# Design review: a minibinder against a bacterial cytochrome c domain

The target is a bacterial cytochrome c domain-containing protein, and the sequence shown may be one domain of it.

Target sequence: MKGKYWAVAACSLVTVALWSTVSWSGPESDPLKPRVPDAERGEARKMKSPLTVTPDVLAKGQELYEGKGTCANCHGQTGAGDGPGGMLLTPGPRNFTNCKFHKKRNDGELFWVIKNGSPGTGMPALVKGGILTEEEAWAIVAYERTFCKDTE

The site spans helices and loops in three stretches of the target: Asn73 and Cys74, Asp82 through Thr90, and Ser118 through Pro124, with Thr70 and Ile131 also nearby. The binder has 67 residues and meets this surface with two helices and a C-terminal loop.

Starting binder: DDDRYRDARRRFRRRVRRGKRKWRRRNGGDSAAAADREWDDFMDENFDFFFERFYENYLEYGEDPPF

Computed backbone of the complex, before any changes:
Amino acid sequence: MKGKYWAVAACSLVTVALWSTVSWSGPESDPLKPRVPDAERGEARKMKSPLTVTPDVLAKGQELYEGKGTCANCHGQTGAGDGPGGMLLTPGPRNFTNCKFHKKRNDGELFWVIKNGSPGTGMPALVKGGILTEEEAWAIVAYERTFCKDTE
Amino acid sequence: DDDRYRDARRRFRRRVRRGKRKWRRRNGGDSAAAADREWDDFMDENFDFFFERFYENYLEYGEDPPF
């Protein structure tokens, strides 16, 4: 006696909820993250220092790193990313004592970041901003390499 | 214009206070007061340098910028 039906639901597009599980990793979870934007990396890697690395170039790079370039304020006197300005930043400053970083980044990439800054971070454009010349930035690149004490 | 600048400066001062607490935790071992004084001296000299970069990012990315 109870007939009725009905039956079947209309076909609906089951919305496939494409959810991406974004694993939030925190500011320091990838100490090797490239900071040159992907679109710029090819050109950055083509740039070559005009300097021959000598003790005088390294001394100039250190003077700039600790002084006019203000690098030590964030990256620290020892390059460990532990300068007081780093307490303001997310992500934190690059740790230059990480030798894997130095193996994965050529000089042009290091120079590009000093020149243009790192977009979306507290790293400013020191050459474009008029604080350093390009040659001064190359001297800083040379000095930054010395923070990796392990040649292995 | 002026409102965004004031808002950005206010937000940046909050980051400075948070940074002071981080600095104290890492460097206040023998004396929290000495660590606080070091921080205050550092920020007195460097406030404008960091604020200029923060404000660039504020204008680009909005009120809680990456920095």

Nothing here has been tested at the bench: the structures and all effects on binding are a model's predictions. Each trial makes one or more substitutions in the current lead, the best design up to that point, and is compared with it.

## Trial 1: F42L

F42L scores far below the starting design. Phe42, on binder helix 2, rests against target Asn73, Pro84 and Gly85. The leucine variant cannot be placed reliably on the target, so its contacts are unknown. A flat ring probably covers this proline and glycine surface better than a smaller, branched side chain.

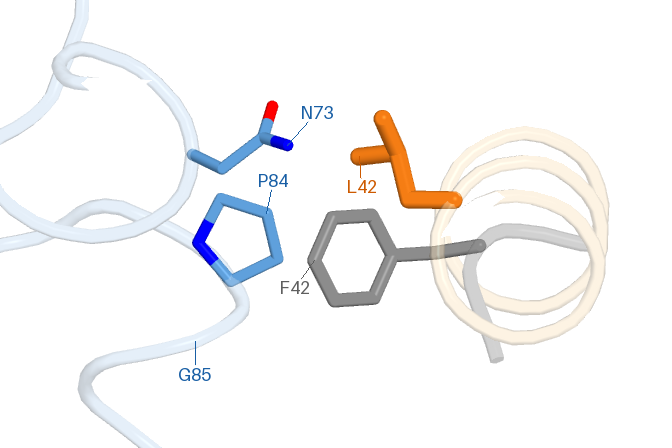
F42L, with the old side chain in gray, the new one in orange, and target Asn73, Pro84 and Gly85 in blue. The close-ups each come from a single predicted structure, whose polar contacts are dashed; the text follows the consensus of the predictions, so the two can differ.

## Trial 2: F50D

F50D is predicted to diminish binding sharply. Phe50, further along binder helix 2, covers target Cys74, Gly85 and Leu88, whereas the aspartate variant yields no dependable complex. Losing the ring and bringing a charge to this largely nonpolar patch are both likely to be costly.

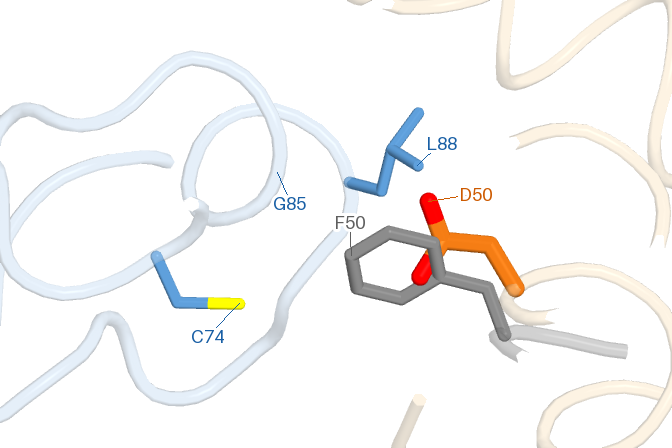
F50D beside target Cys74, Gly85 and Leu88.

## Trial 3: F42W

With F42W, the binder scores below the starting design. Tryptophan keeps the phenylalanine's contacts with target Asn73, Pro84 and Gly85 and adds a hydrogen bond to Asn73, so the contacts do not explain the decline. The larger ring may fit less comfortably, though it is tolerated better than leucine.

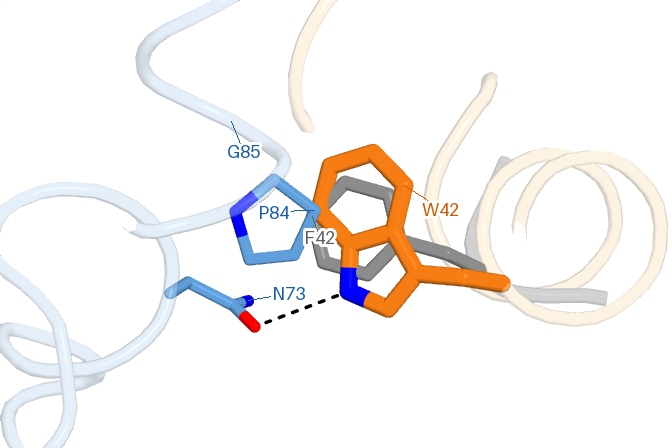
F42W with target Asn73, Pro84 and Gly85.

## Trial 4: F42I+P66T

F42I+P66T scores far below the starting design. It replaces both the ring that lies on target Asn73, Pro84 and Gly85 and the binder's loop proline that touches target Gly120, and no trustworthy arrangement emerges. The result echoes F42L, although the threonine may share the blame.

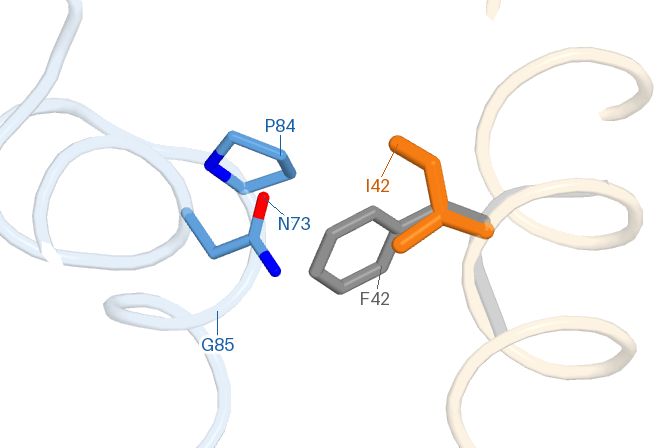
F42I, with the variant laid onto the earlier design's pose, near target Asn73, Pro84 and Gly85.

## Trial 5: W39S

W39S is predicted to diminish binding severely. Trp39, on binder helix 2, lies against target Met87 and Leu88; with serine, the binder's placement becomes uncertain. A small polar side chain presumably cannot shield these hydrophobic residues from water as the broad indole does.

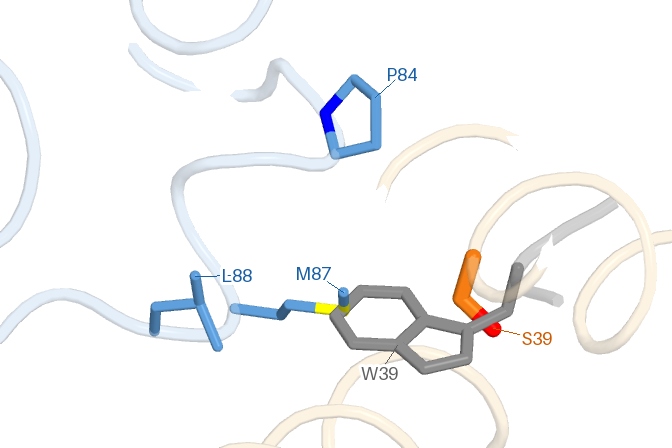
W39S near target Pro84, Met87 and Leu88.

## Trial 6: F50I

The F50I variant scores below the starting design. Isoleucine still reaches target Leu88 but gives up Cys74 and Gly85, and binder Lys22 loses its contact with target Met87. The penalty is milder than with aspartate, suggesting that nonpolar character does part of the job and the ring's reach does the rest.

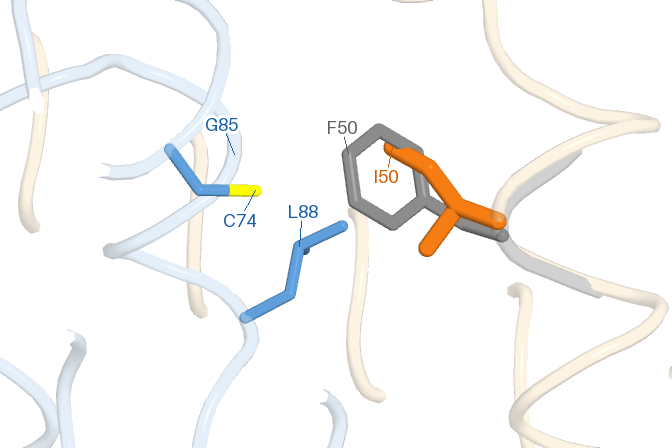
F50I alongside target Cys74, Gly85 and Leu88.

## Trial 7: K22R+P65V

K22R+P65V is predicted to boost binding, and this variant becomes the current lead. On binder helix 1, Lys22 only leans on target Met87, while Arg22 also hydrogen-bonds to its backbone. Arginine suits that role, having a nonpolar stem and a tip rich in hydrogen-bond donors. Binder loop position 65 makes no lasting target contact as either proline or valine. The arginine is thus the more visible explanation, but this trial cannot separate the two.

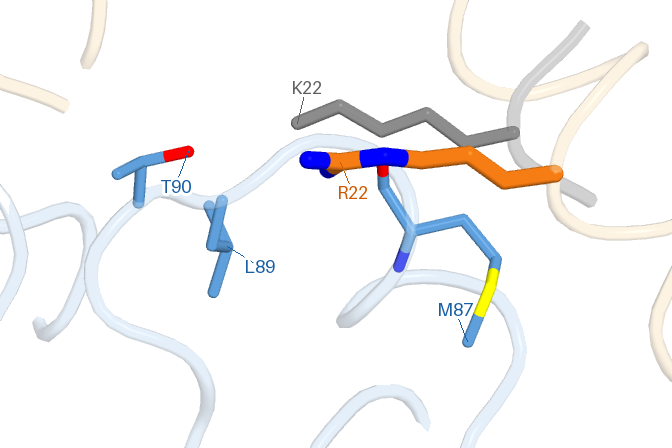
K22R with target Met87, Leu89 and Thr90.

## Trial 8: N57L

N57L scores above the current lead and is carried forward. Asn57, on binder helix 2, hydrogen-bonds to the backbone of target Thr121; leucine instead settles against Gly120. Elsewhere, binder Arg18 and Arg26 gain hydrogen bonds to the backbones of target Leu88 and Asp82, respectively, and binder Phe49 meets target Pro124. Glycine leaves the target's backbone open to close approach, and leucine there may seat the whole binder better.

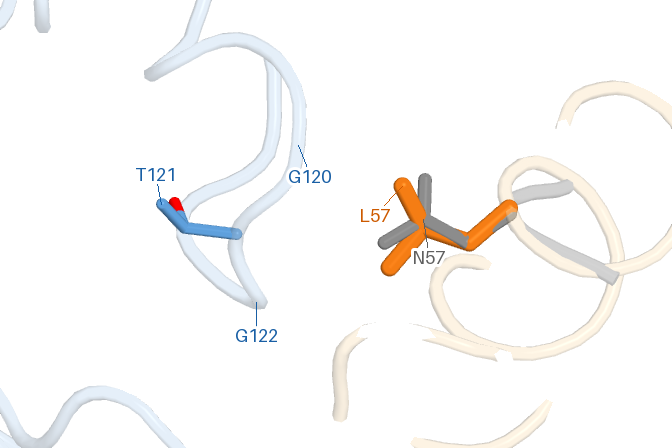
N57L beside target Gly120, Thr121 and Gly122.

## Trial 9: F67I

F67I is predicted to diminish binding. The binder's terminal Phe67 bridges two stretches of the target, touching Leu88 and Leu89 in one and Gly122 in the other. Isoleucine reaches only Thr121 and Gly122, and binder Phe49 leaves target Pro124. Losing the hydrophobic link to the leucines is a plausible cause.

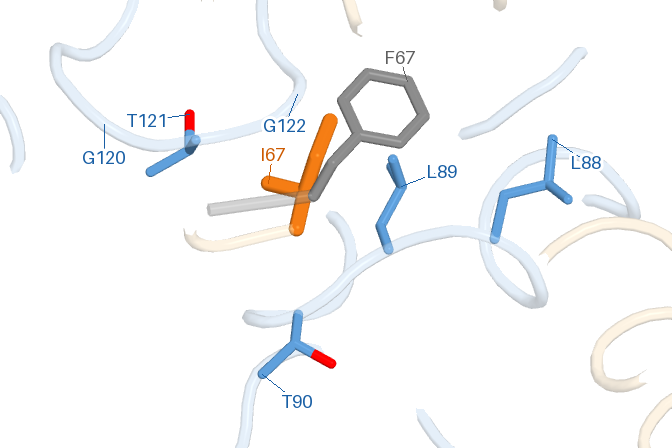
F67I among target Leu88 to Thr90 and Gly120 to Gly122.

## Trial 10: R22P+L57G

Together, R22P+L57G score far below the current lead. Binder Pro22 still touches target Met87 but lacks the hydrogen bond, and Gly57 loses the leucine's hold on target Gly120. Binder Phe12 gains contact with target Leu88, while binder Arg18, Asn46 and Phe49 lose their links to Leu88, Asn73 and Pro124, respectively. Proline and glycine both tend to destabilize helices, so either could contribute.

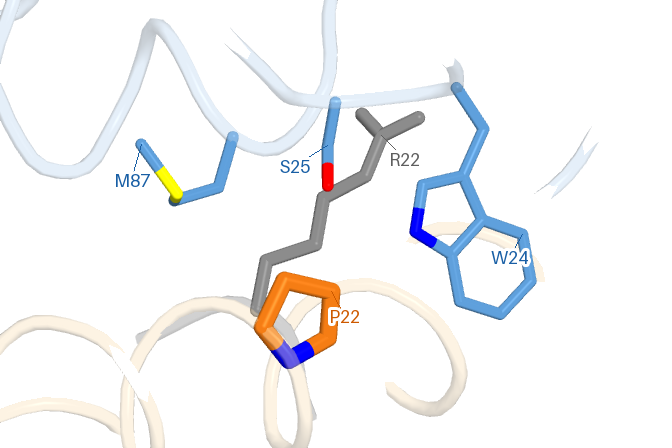
R22P, with the old binder laid onto the new pose, near target Trp24, Ser25 and Met87.

## Trial 11: D30L

D30L scores about level with the current lead and is not kept. Position 30 lies in the loop between the binder's helices, where neither aspartate nor leucine steadily engages the target. That probably explains why removing a charge matters so little.

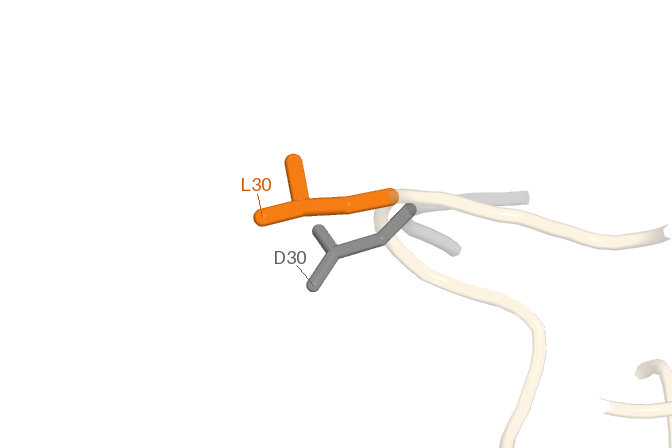
D30L, with no target residue close enough to draw.

## Trial 12: D3E

D3E leaves predicted binding essentially unchanged, and the current lead stands. This conservative substitution near the start of binder helix 1 preserves the negative charge, and neither side chain has a persistent partner on the target.

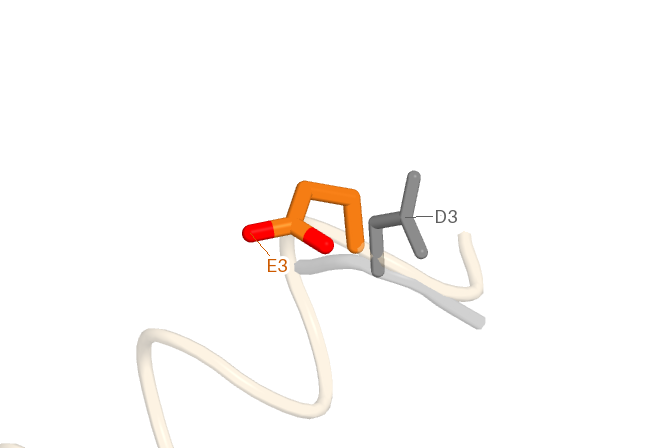
D3E, with no target residue within drawing range.

## Trial 13: L57T

L57T scores below the current lead. Threonine gives up the leucine's contact with target Gly120 and finds no stable replacement. Binder Arg18, Arg26 and Arg53 lose their hydrogen bonds to the backbones of target Leu88, Asp82 and Ser118, respectively. New contacts from binder Trp39 to target Pro84, and from binder Pro66 to target Thr90 and Thr121, do not compensate. Threonine may be too short here, and it favors helices less than leucine.

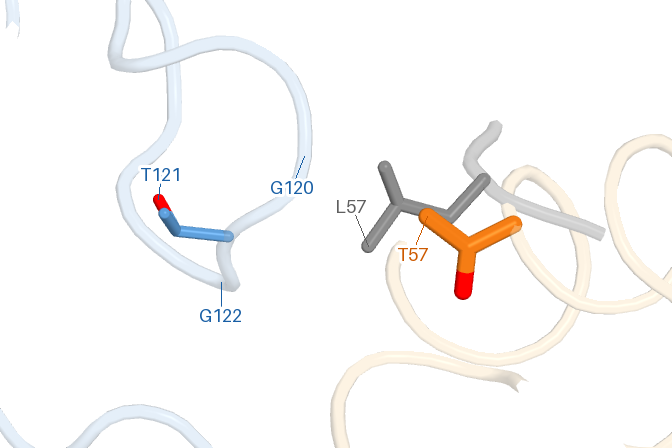
L57T near target Gly120, Thr121 and Gly122.

## Trial 14: F49W+P66N

The pair F49W+P66N is predicted to diminish binding. On binder helix 2, Trp49 touches target Pro124 as phenylalanine does. In the binder's tail, Asn66 only grazes target Thr90, Pro91, Gly120 and Thr121, whereas proline rests on Gly120. Binder Val16 and Leu57 gain packing, but Arg18, Arg26 and Asn46 lose hydrogen bonds to the target. Neither substitution is tested alone, so the cost cannot be assigned.

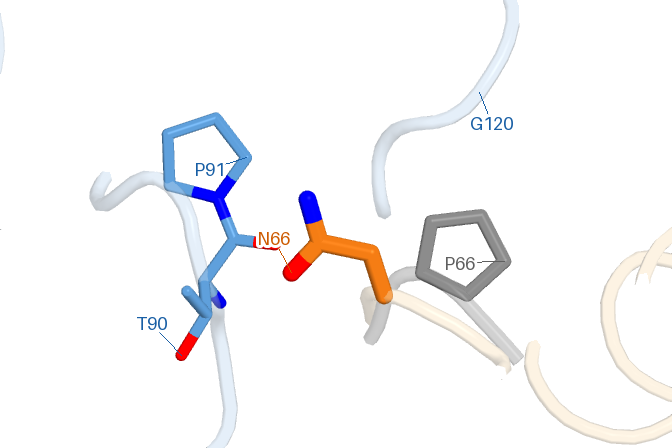
P66N beside target Thr90, Pro91 and Gly120.

## Trial 15: R18V

R18V scores on a par with the current lead and is not adopted. Arg18, on binder helix 1, hydrogen-bonds to the backbone of target Leu88, while valine makes no consistent contact. Binder Arg15, one turn away, takes up a bond to that backbone and also presses against Leu88, which may offset the loss.

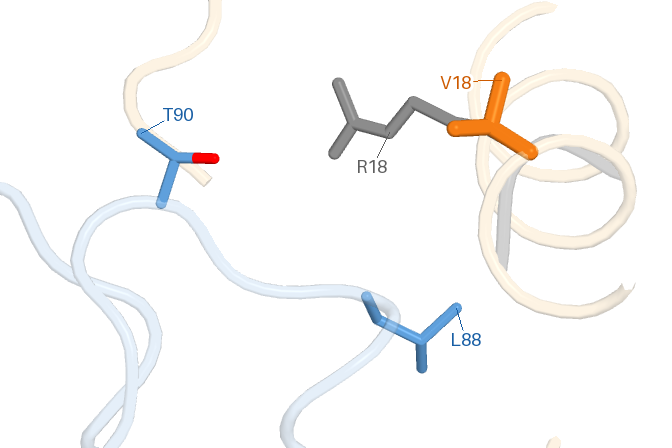
R18V with target Leu88 and Thr90.

## Trial 16: R15I

R15I is predicted to boost binding and joins the current lead. Arg15, on binder helix 1, merely brushes target Leu88; isoleucine sits against it, and neighboring binder Val16 comes into contact with it too. Exchanging a flexible, charged side chain for a compact hydrophobic one probably encloses the target's leucine more fully.

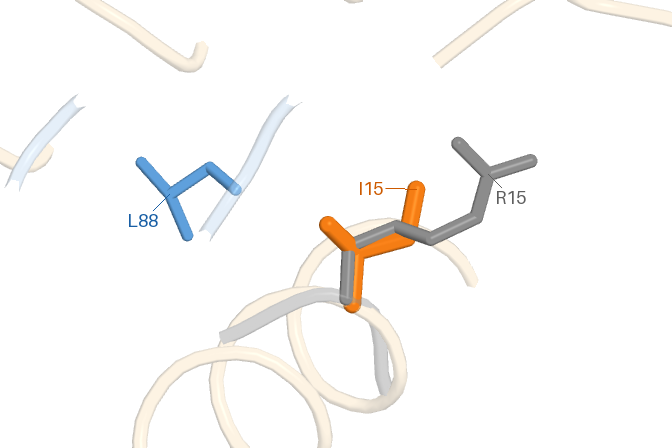
R15I, with the old binder laid onto the new pose, next to target Leu88.

## Trial 17: R22L+F50Y

R22L+F50Y scores far below the current lead. Binder Leu22 cannot make the arginine's hydrogen bond and scarcely reaches target Met87, while Tyr50 retains the ring's contacts with target Cys74, Gly85 and Leu88. Binder Val16 leaves Leu88, and binder Asn46 and Arg53 lose hydrogen bonds to target Asn73 and Ser118. The missing arginine, a poorly accommodated tyrosine hydroxyl, or both could be responsible.

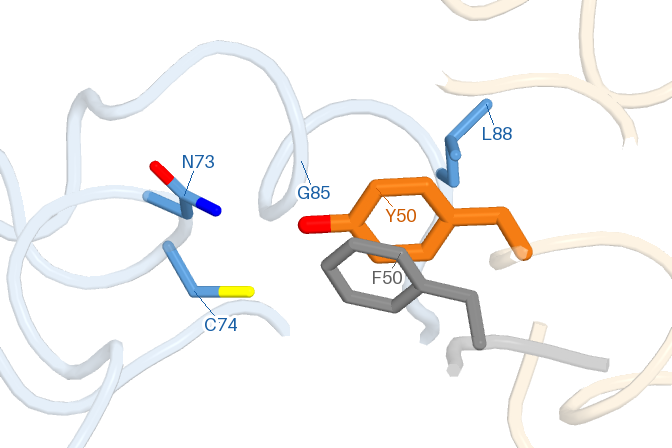
F50Y among target Asn73, Cys74, Gly85 and Leu88.

## Trial 18: R22K+L57W

R22K+L57W is predicted to diminish binding greatly. Binder Lys22 stays against target Met87 without the backbone hydrogen bond. Trp57 only skims target Thr121, whereas the current lead's leucine contacts both Gly120 and Thr121. Binder Pro66 gains contacts with target Thr90, Thr121 and Gly122, but binder Val16 and Arg18 lose their links to Leu88, and Arg53 its bond to Ser118. Tryptophan may be too bulky, though its effect is entangled with the return to lysine.

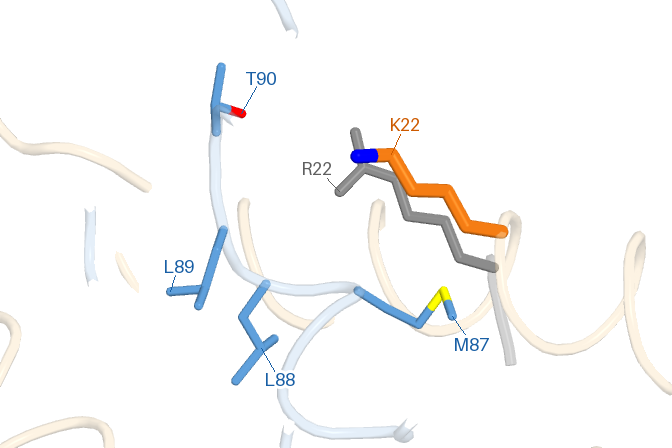
R22K alongside target Met87, Leu88, Leu89 and Thr90.

## The final design

The best design is the one from trial 16. It carries R15I+K22R+N57L+P65V, scores far above the starting design, and has a confidently predicted interface.

Final sequence: DDDRYRDARRRFRRIVRRGKRRWRRRNGGDSAAAADREWDDFMDENFDFFFERFYELYLEYGEDVPF

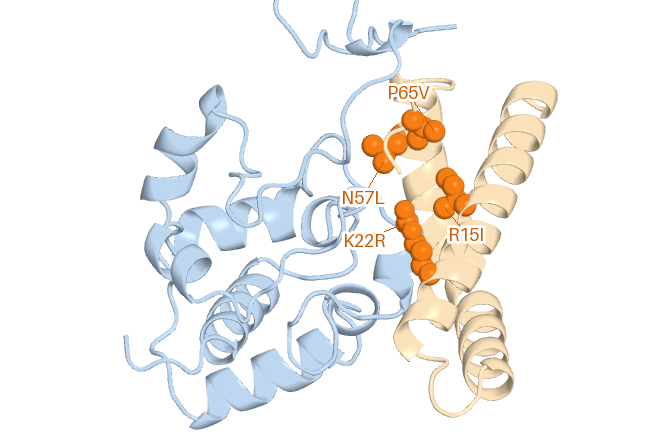
The whole final complex, with the target in pale blue, the binder in pale orange, and side chains that differ from the start as orange spheres.

## What this target wants from a binder

The predictions favor broad hydrophobic cover over target Pro84, Gly85, Met87 and Leu88, centered on binder Trp39, Phe42 and Phe50. Phe67 links that region to target Gly122, and every replacement tried at these four positions scores lower. Binder Ile15 improves the modelled packing around Leu88, alongside Val16 and Met43, while Trp23 lies against Pro84 and Met87.

Around this core, the favored design hydrogen-bonds mostly to the target's backbone. Binder Arg22 bonds to Met87, although position 22 only ever changes together with another. Binder Arg53 bonds to the backbone of Ser118, Thr121 and Met123, and Asn46 to Asn73; neither is substituted, so their importance is inferred from structure. Facing target Gly120, binder position 57 does best with a medium-sized hydrophobic side chain, leucine scoring above both asparagine and threonine. Binder positions 3, 18 and 30 tolerate the substitutions tried.

The predictions argue against trading the core rings for aliphatic or small polar side chains, putting an acidic residue at position 50, or enlarging Phe42 to tryptophan. On the weaker evidence of paired substitutions, they also disfavor helix-destabilizing residues at positions 22 and 57, and a bulky ring at 57.